# Interface mutations in a nanobody modelled against a Streptomyces barstar family protein

The starting design was a 118-residue nanobody (VHH) that could not be placed with confidence on its target, a barstar family protein from Streptomyces. All structures and binding outcomes described here were predicted by computer, and none was measured.

Target sequence: MTFVGEEEIARLLTDAPLEKLFLLRLRTKGSGDREAIFEAFRRDLPMDPPVQTAHSWEALSDSLFGGLLSLASTRVVILWEDAAQHESLRAGATGEALSILTEVAELLSSPQVTGGNSKLVAVLIPVGVEH

Starting nanobody sequence: QVQLVESGGGLVRPGGSLRLSCAASGSSSIPDVMGWYRQAPGKQRELVARITSKGSTDYADSVKGRFTISRDNAKNAVYLQMNSLKPEDTAVYYCNAVLWDNTVENYWGQGTQVTVSS

Computed backbone of the complex, before any changes:
């Protein structure tokens, strides 16, 4: 995952159609609650199979992998708006969610895992200030 | 359904000033990014300036110090103050608005001509 400023986000948004980037906006609204994070993943990220009654991190991870793999674009950006930028990023449900995003992105980058259909998936976290 | 209405272009002598205005109508939300691009005949469209809803700005090197972008989020409007104009600034200037909810949508104005000439 990468921390990004407002200028970088603005460039990303304006260039995305020309760069053939598929942009996903993950909105947890600053919540670290497990159920709120599951709801945000179900609402904002592609899930295949759909996550209907599953409440395990493993099921969420599997569905995210399938959902992202099924996208037509080979270049995907997940902007995790409202992610906690300090100590809470590595703890609790927020830490689990970040681990899932990072691990799924790594798996999708592997031609071996994807059968030659690898994807570049970037996870970006806004810092709210310029560098 | 979002429409961008540009104004303020025209003919000006070198060293002069112009102020471009653009308002976005038909949007239920504040555009995440607004900006100005320009295209001279036979050239590719290039960024002039852009500004985020939080006020962060980005300028092309060729206009830094001469042009200033600003926005009014209550009116969904963006402005470009162009000072110390040069013949090289002659182009059609396009307003751009980017909205990002579930997908990124780019909207463009029809353009306004700026001509800097003796």
């Amino acid at each position: 995952m990468t921390f990004v400023g407002e200028e970088e986000i603005a460039r990303l948004l304006t260039d995305a159609p020309l760069e053939k980037l598929f942009l996903l906006r993950l909105r947890t609204k600053g919540s670290g609650d497990r159920e709120a994070i599951f709801e945000a993943f179900r609402r904002d990220l592609p899930m295949d199979p759909p996550v209907q009654t599953a409440h395990s991190w493993e099921a969420l991870s599997d569905s995210l992998f399938g959902g992202l793999l099924s996208l037509a674009s080979t270049r995907v950006v997940i902007l995790w708006e409202d992610a906690a930028q300090h100590e809470s990023l590595r703890a609790g449900a927020t830490g689990e969610a970040l681990s899932i995003l990072t691990e799924v992105a790594e798996l999708l980058s592997s031609p071996q895992v994807t059968g030659g259909n690898s994807k570049l998936v970037a996870v970006l976290i806004p810092v709210g200030v310029e560098h | 359904q979002v429409q961008l209405v540009e104004s303020g272009g025209g003919l000006v002598r070198p060293g002069g000033s112009l102020r471009l205005s653009c308002a976005a109508s038909g949007s239920s939300s504040i555009p995440d990014v607004m900006g100005w691009y320009r295209q001279a005949p036979g050239k590719q469209r290039e960024l002039v300036a852009r500004i985020t809803s939080k006020g962060s700005t980005d300028y092309a090197d060729s206009v830094k110090g001469r042009f200033t972008i600003s926005r009014d989020n209550a009116k969904n409007a963006v402005y470009l103050q162009m000072n110390s104009l040069k013949p090289e600034d002659t182009a059609v200037y396009y307003c751009n608005a980017v909205l990002w909810d579930n997908t990124v949508e780019n909207y463009w104005g029809q353009g306004t001509q700026v001509t800097v000439s003796s």

Residues were numbered sequentially along each chain, without an antibody numbering scheme. Each mutant was built on, and compared with, the best design so far, called the baseline. All mutations were in the nanobody's binding loops, CDR1 to CDR3.

## Ser56Ala/Asp58Lys

Ser56Ala/Asp58Lys raised computed binding and became the baseline. A defined pose emerged, with Ala56 of CDR2 grazing target Glu6 and Lys58 resting against target Glu7. Removing a negative charge near these glutamates plausibly helped, although the two mutations were not tested separately.

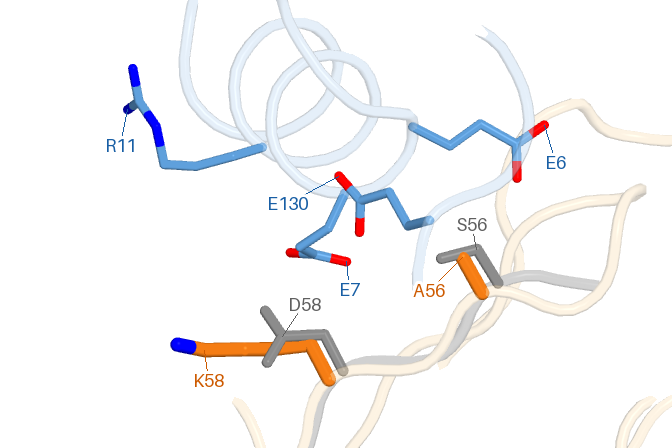
Ser56Ala/Asp58Lys is shown with old side chains in gray, new ones in orange, and target Glu6, Glu7, Arg11 and Glu130 in blue. Each close-up shows one of several predicted models, with close polar atoms joined by dashes; the text counts only contacts that most of the models share.

## Arg50Tyr/Val98Tyr

With Arg50Tyr/Val98Tyr, the modelled interaction became much weaker. In the baseline, Arg50 formed a salt bridge with target Glu7, and Val98 lay against target Leu13. The mutant had no reliable pose, perhaps because it lost the charge pair, crowded the leucine, or both.

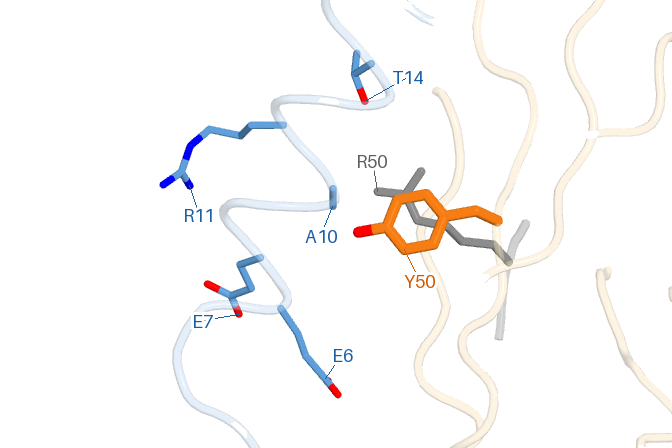
Arg50Tyr is shown with target Glu7, Ala10 and Arg11.

## Thr52Arg/Ala56Asn

Thr52Arg/Ala56Asn sent computed binding sharply down. Thr52 had packed against target Glu6 and hydrogen-bonded to it, with Ala56 brushing the same residue. Although arginine could complement a glutamate, no dependable pose remained, suggesting that the larger side chains fitted poorly.

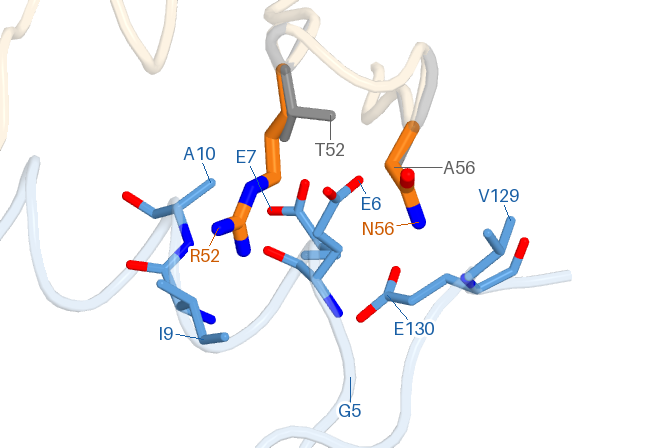
Thr52Arg/Ala56Asn is overlaid on the baseline pose near target Glu6, Glu7 and Ala10.

## Val33Tyr/Thr52Ile

Val33Tyr/Thr52Ile greatly weakened the modelled interaction and left the placement uncertain. Val33 of CDR1 had sat against Ala10 on the target helix, where an aromatic ring may have lacked room. Isoleucine also lacked the hydroxyl with which Thr52 could bond to target Glu6.

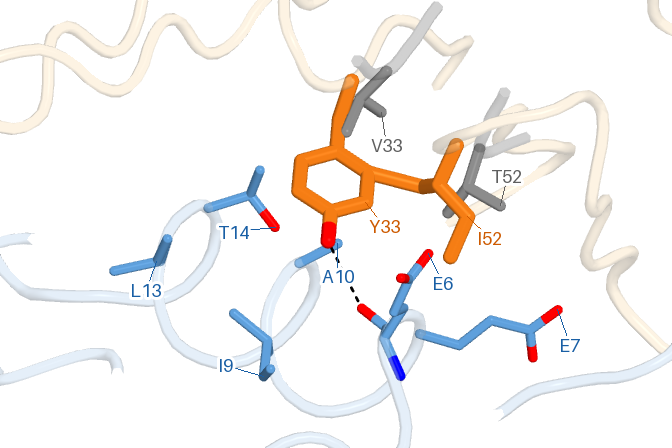
Val33Tyr/Thr52Ile appears with target Glu6, Ala10, Leu13 and Thr14.

## Lys54Arg/Asp101Ser

Lys54Arg/Asp101Ser left computed binding essentially unchanged and was not retained. Arg54 still lay against target Glu6 but lost the lysine's salt bridge. Asp101 had skimmed target Arg25 and Arg27, whereas Ser101 reached only the former, and nanobody Val98 gained contact with target Thr14. These small changes may have offset one another.

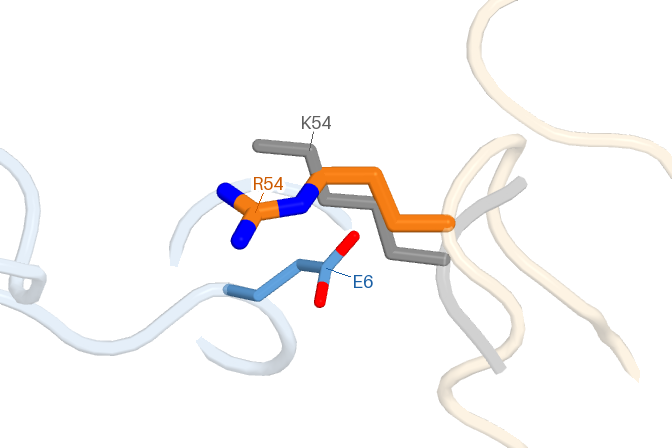
Lys54Arg is drawn beside target Glu6.

## Trp100Glu/Val104Tyr

For Trp100Glu/Val104Tyr, computed binding fell steeply. Trp100 of CDR3 had covered target Leu13, Leu23, Arg25 and Leu79 and made a backbone hydrogen bond to Arg25, while Val104 lay at the edge of this patch. A charged glutamate was probably a poor match for the leucines, though Tyr104 may also have contributed to the loss of a defined pose.

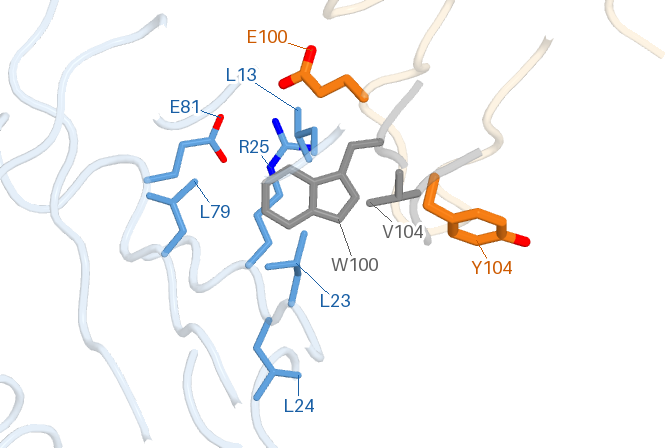
Trp100Glu/Val104Tyr is overlaid on the baseline pose with target Leu13, Leu23, Arg25 and Leu79.

## Asn102Gly/Asn106Tyr

With Asn102Gly/Asn106Tyr, the modelled interaction became stronger, and both mutations entered the baseline. Whereas Asn106 had only grazed target Leu13, Tyr106 hydrogen-bonded to its backbone and leaned on target Leu18. Gly102 gave up a marginal contact with target Arg27, and nanobody Arg50 stopped packing against target Arg11. The tyrosine's longer reach seemed the likelier cause, but glycine could also have eased the loop's conformation.

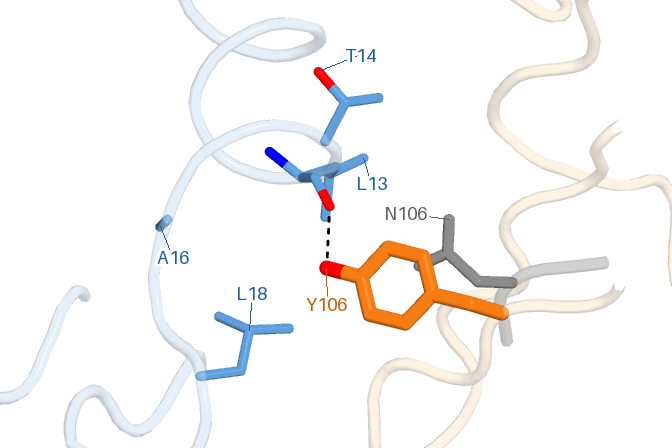
Asn106Tyr is shown with target Leu13, Thr14, Ala16 and Leu18.

## Lys58Val/Tyr106Asn

Lys58Val/Tyr106Asn lowered computed binding. Val58 packed against target Glu7, which Lys58 only skimmed in this baseline, but Asn106 made just glancing contacts with target Leu13 and Thr14. Elsewhere, nanobody Val98 settled onto target Leu13, and Lys54 lost its salt bridge to target Glu6. Losing that bridge and the tyrosine's contacts probably outweighed the added packing.

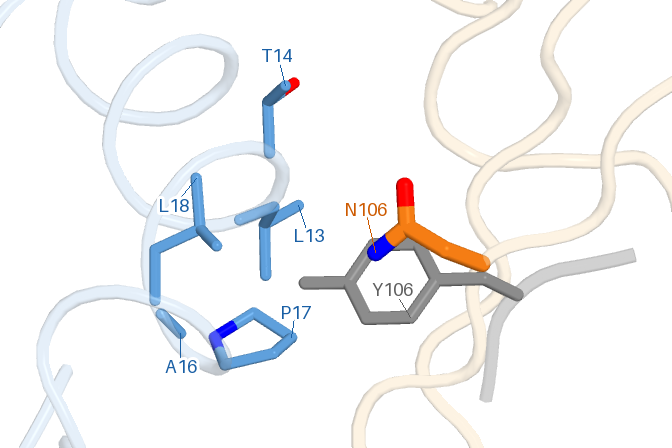
Tyr106Asn appears with target Leu13, Thr14 and Leu18.

## Lys58Tyr/Tyr106Leu

The Lys58Tyr/Tyr106Leu mutant had a far weaker modelled interaction and no trustworthy placement. Leucine offered a hydrophobic surface for target Leu18, but its side chain could not hydrogen-bond to the target backbone. The bulky Tyr58 near target Glu7 may have added to the cost.

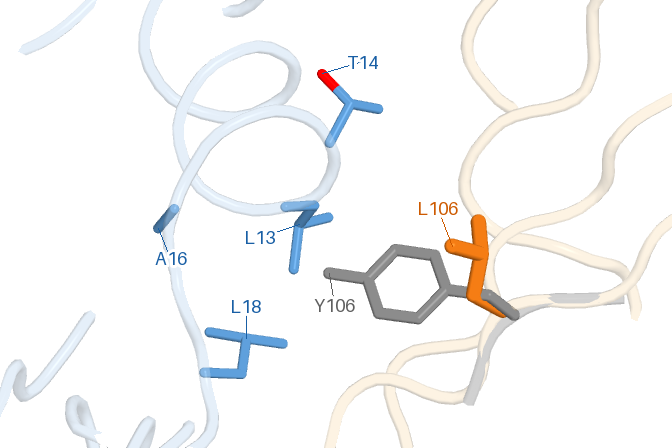
Tyr106Leu is superimposed on the baseline pose beside target Leu13 and Leu18.

## Asp32Glu/Arg50Asp

Asp32Glu/Arg50Asp brought computed binding down. Glu32 preserved the salt bridge to target Arg25 and added contact with target Leu13. The charge reversal at position 50 exchanged a salt bridge with target Glu7 for one with target Arg11, against which nanobody Lys58 now also packed. These contacts did not explain the decline.

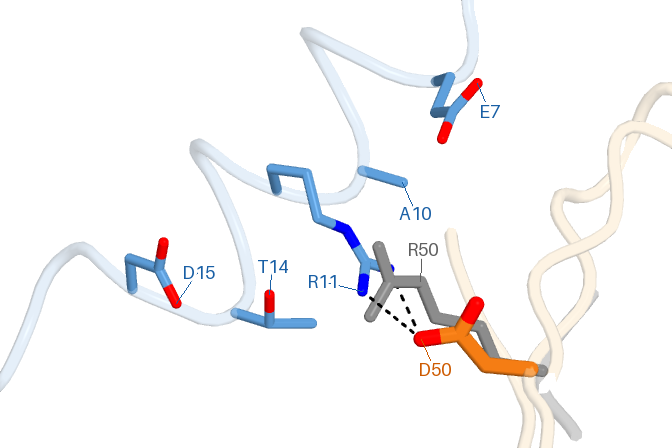
Arg50Asp is drawn with target Glu7, Arg11 and Asp15.

## Val33Asn/Gly55Asn

After Val33Asn/Gly55Asn, computed binding dropped heavily and the pose was unresolved. Val33 had nestled against target Ala10 and Thr14, a site that may have disfavored a polar amide. Gly55 had no consistent target contact, but replacing it could have strained CDR2.

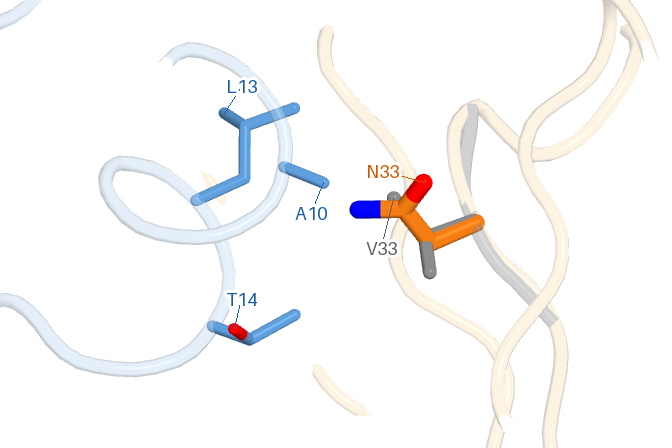
Val33Asn is overlaid on the baseline pose with target Ala10, Leu13 and Thr14.

## Lys58Asn/Tyr106Asn

Lys58Asn/Tyr106Asn weakened the modelled interaction. Asn58 lay against target Glu7, while Asn106 merely brushed target Leu13, Thr14 and Pro17. Nanobody Arg50 and Val98 gained packing against target Arg11 and Leu13, respectively, but Lys54 again lost its salt bridge. Both mutants that restored Asn106 kept Gly102 and still declined, supporting a contribution from the tyrosine.

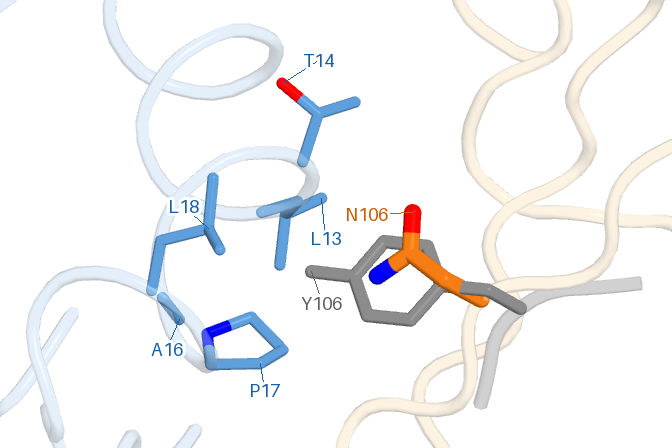
Tyr106Asn is shown with target Leu13, Thr14, Pro17 and Leu18.

## Val98Ile/Tyr106Pro

Val98Ile/Tyr106Pro caused a large fall in computed binding, with no clear pose remaining. Proline could not reproduce the tyrosine's hydrogen bond to target Leu13 and may have distorted CDR3. Ile98 added bulk where valine had lightly touched target Leu13 and Thr14.

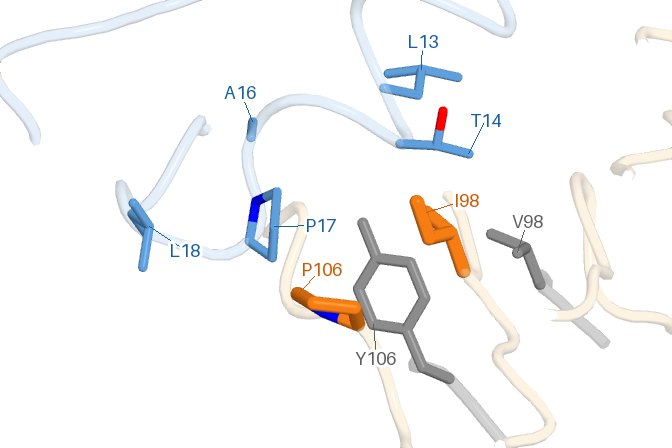
Val98Ile/Tyr106Pro appears with target Leu13, Thr14 and Leu18.

## Lys54Tyr/Val98Ser

With Lys54Tyr/Val98Ser, the modelled interaction was much weaker and the orientation uncertain. Tyrosine removed the charge that had paired Lys54 with target Glu6, and serine put a polar group near target Leu13 and Thr14. Either change could have been responsible.

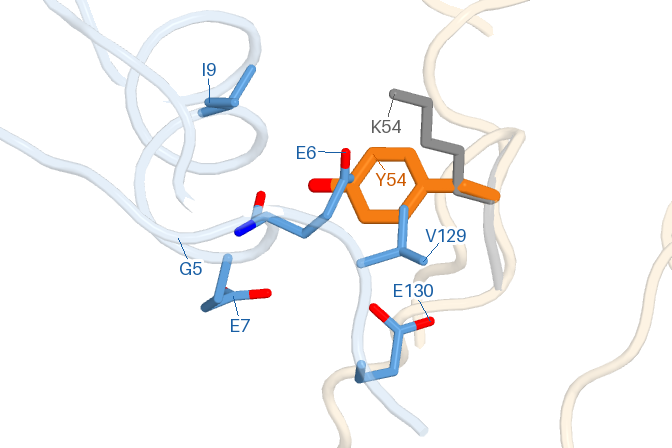
Lys54Tyr is superimposed on the baseline pose near target Glu6, Glu7 and Glu130.

## Arg50Leu/Tyr106Val

Arg50Leu/Tyr106Val reduced computed binding greatly. Neither aliphatic side chain could supply the earlier polar contacts, namely the salt bridge to target Glu7 and the hydrogen bond to target Leu13. Their joint loss plausibly explained why the nanobody could no longer be placed reliably.

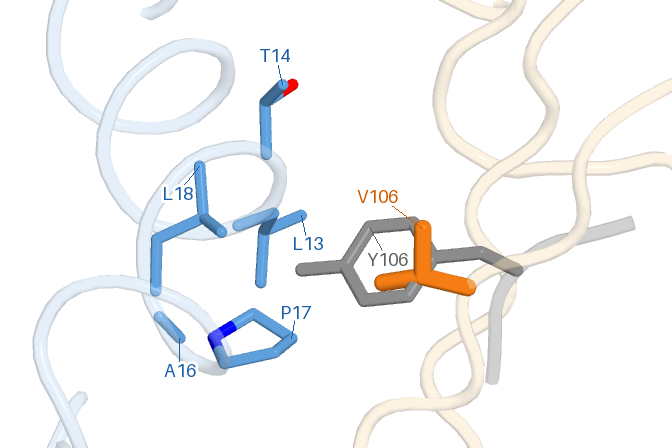
Tyr106Val is drawn with target Leu13, Ala16 and Leu18.

## Val33Gln/Gly55Asn

Val33Gln/Gly55Asn made the modelled interaction far weaker, without a convincing pose. This was consistent with target Ala10 and Thr14 preferring a compact nonpolar partner. However, both polar replacements of Val33 came with Gly55Asn, which remained an alternative explanation.

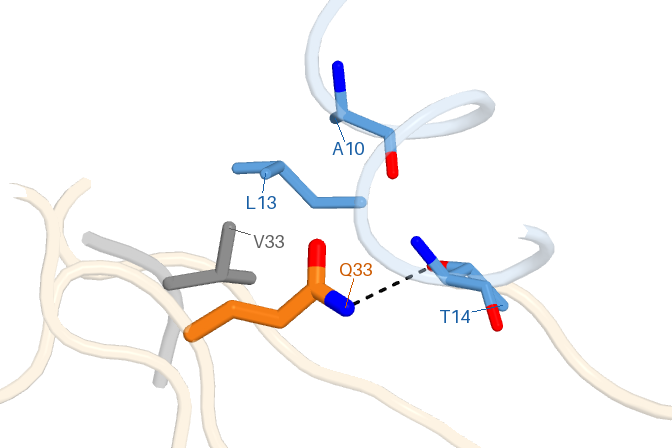
Val33Gln is shown with target Ala10, Leu13 and Thr14.

## Arg50Lys/Tyr106Ile

For Arg50Lys/Tyr106Ile, computed binding went down sharply and the pose became indefinite. Keeping a positive charge near target Glu7 was therefore insufficient in this pair. Lysine lacked arginine's broad hydrogen-bonding group, and the isoleucine side chain had no donor for the backbone of target Leu13, so either may have mattered.

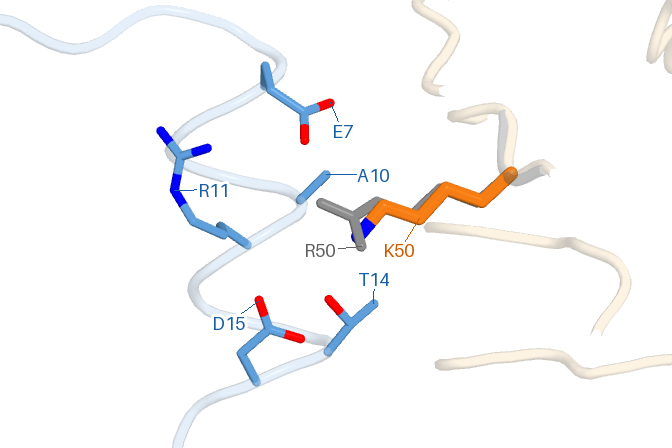
Arg50Lys is overlaid on the baseline pose with target Glu7, Thr14 and Asp15.

## Lys58Ser/Tyr106Arg

Lys58Ser/Tyr106Arg strengthened the modelled interaction and became the baseline. Where tyrosine had bonded only to target Leu13, Arg106 hydrogen-bonded to the backbone of target Leu12, Leu13, Thr14 and Ala16, and lay along Thr14, Asp15 and Leu18. Ser58 packed against target Glu7. Nanobody Val33 and Val98 gained packing against target Leu13 as Val104 lost it, and Val98 also closed onto target Thr14.

The C-terminal end of a helix exposes carbonyl oxygens, which probably suited arginine's positive charge and multiple hydrogen-bond donors. A contribution from Ser58 could not be excluded.

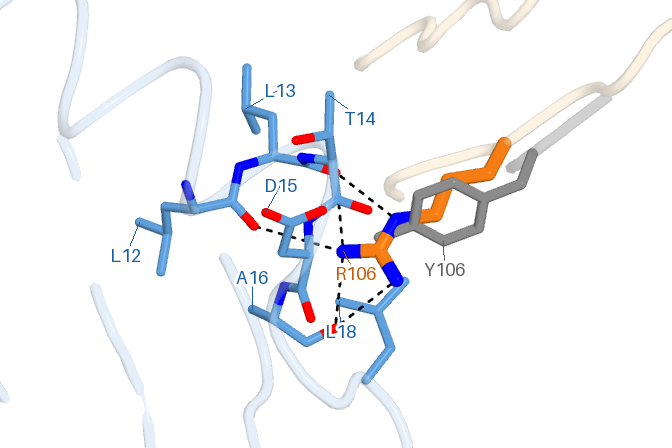
Tyr106Arg appears with target Leu12, Leu13, Thr14, Asp15, Ala16 and Leu18.

## Ser56Ala/Asp58Ser/Asn102Gly/Asn106Arg

The best design overall carried Ser56Ala/Asp58Ser/Asn102Gly/Asn106Arg relative to the start. Its computed binding was far higher than that of the starting nanobody, and its interface was predicted with moderate confidence.

Final nanobody sequence: QVQLVESGGGLVRPGGSLRLSCAASGSSSIPDVMGWYRQAPGKQRELVARITSKGATSYADSVKGRFTISRDNAKNAVYLQMNSLKPEDTAVYYCNAVLWDGTVERYWGQGTQVTVSS

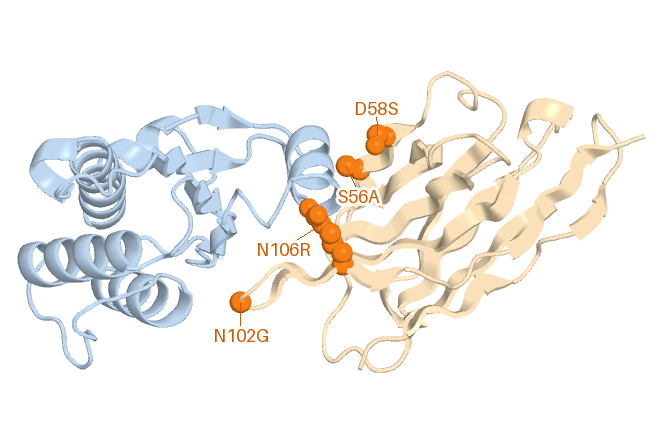
The final complex is shown with the target in pale blue, the nanobody in pale orange and side chains that differ from the start as orange spheres.

## What the predictions favored

The predictions favored a binder that followed the target helix from Glu6 to Asp15 and covered the neighboring strands. Positive side chains met the helix's acidic residues. In the final model, nanobody Lys54 paired with target Glu6, while Arg50 bridged to target Asp15 instead of Glu7 and hydrogen-bonded to target Thr14. Framework Tyr37 also bonded to target Asp15, and the small Ala56 and Ser58 fitted against target Glu6 and Glu7.

In the middle of the interface, the compact nonpolar Val33 and Val98 together covered target Ala10, Leu13 and Thr14. The large aromatic Trp100 spanned target Leu13, Leu23, Leu24, Arg25 and Leu79, flanked by an acidic Asp32 paired with target Arg25 and by Val104 against target Leu18. At nanobody position 106, the predictions favored a long hydrogen-bond donor able to reach the backbone at the helix end, with arginine present in the best design.

Disfavored mutants included those with aliphatic residues or proline at nanobody position 106, bulkier or polar residues at 33 and 98, larger residues at 52, or replacements of Arg50 or Trp100. Because every mutant carried two mutations, these preferences for single positions remained inferences.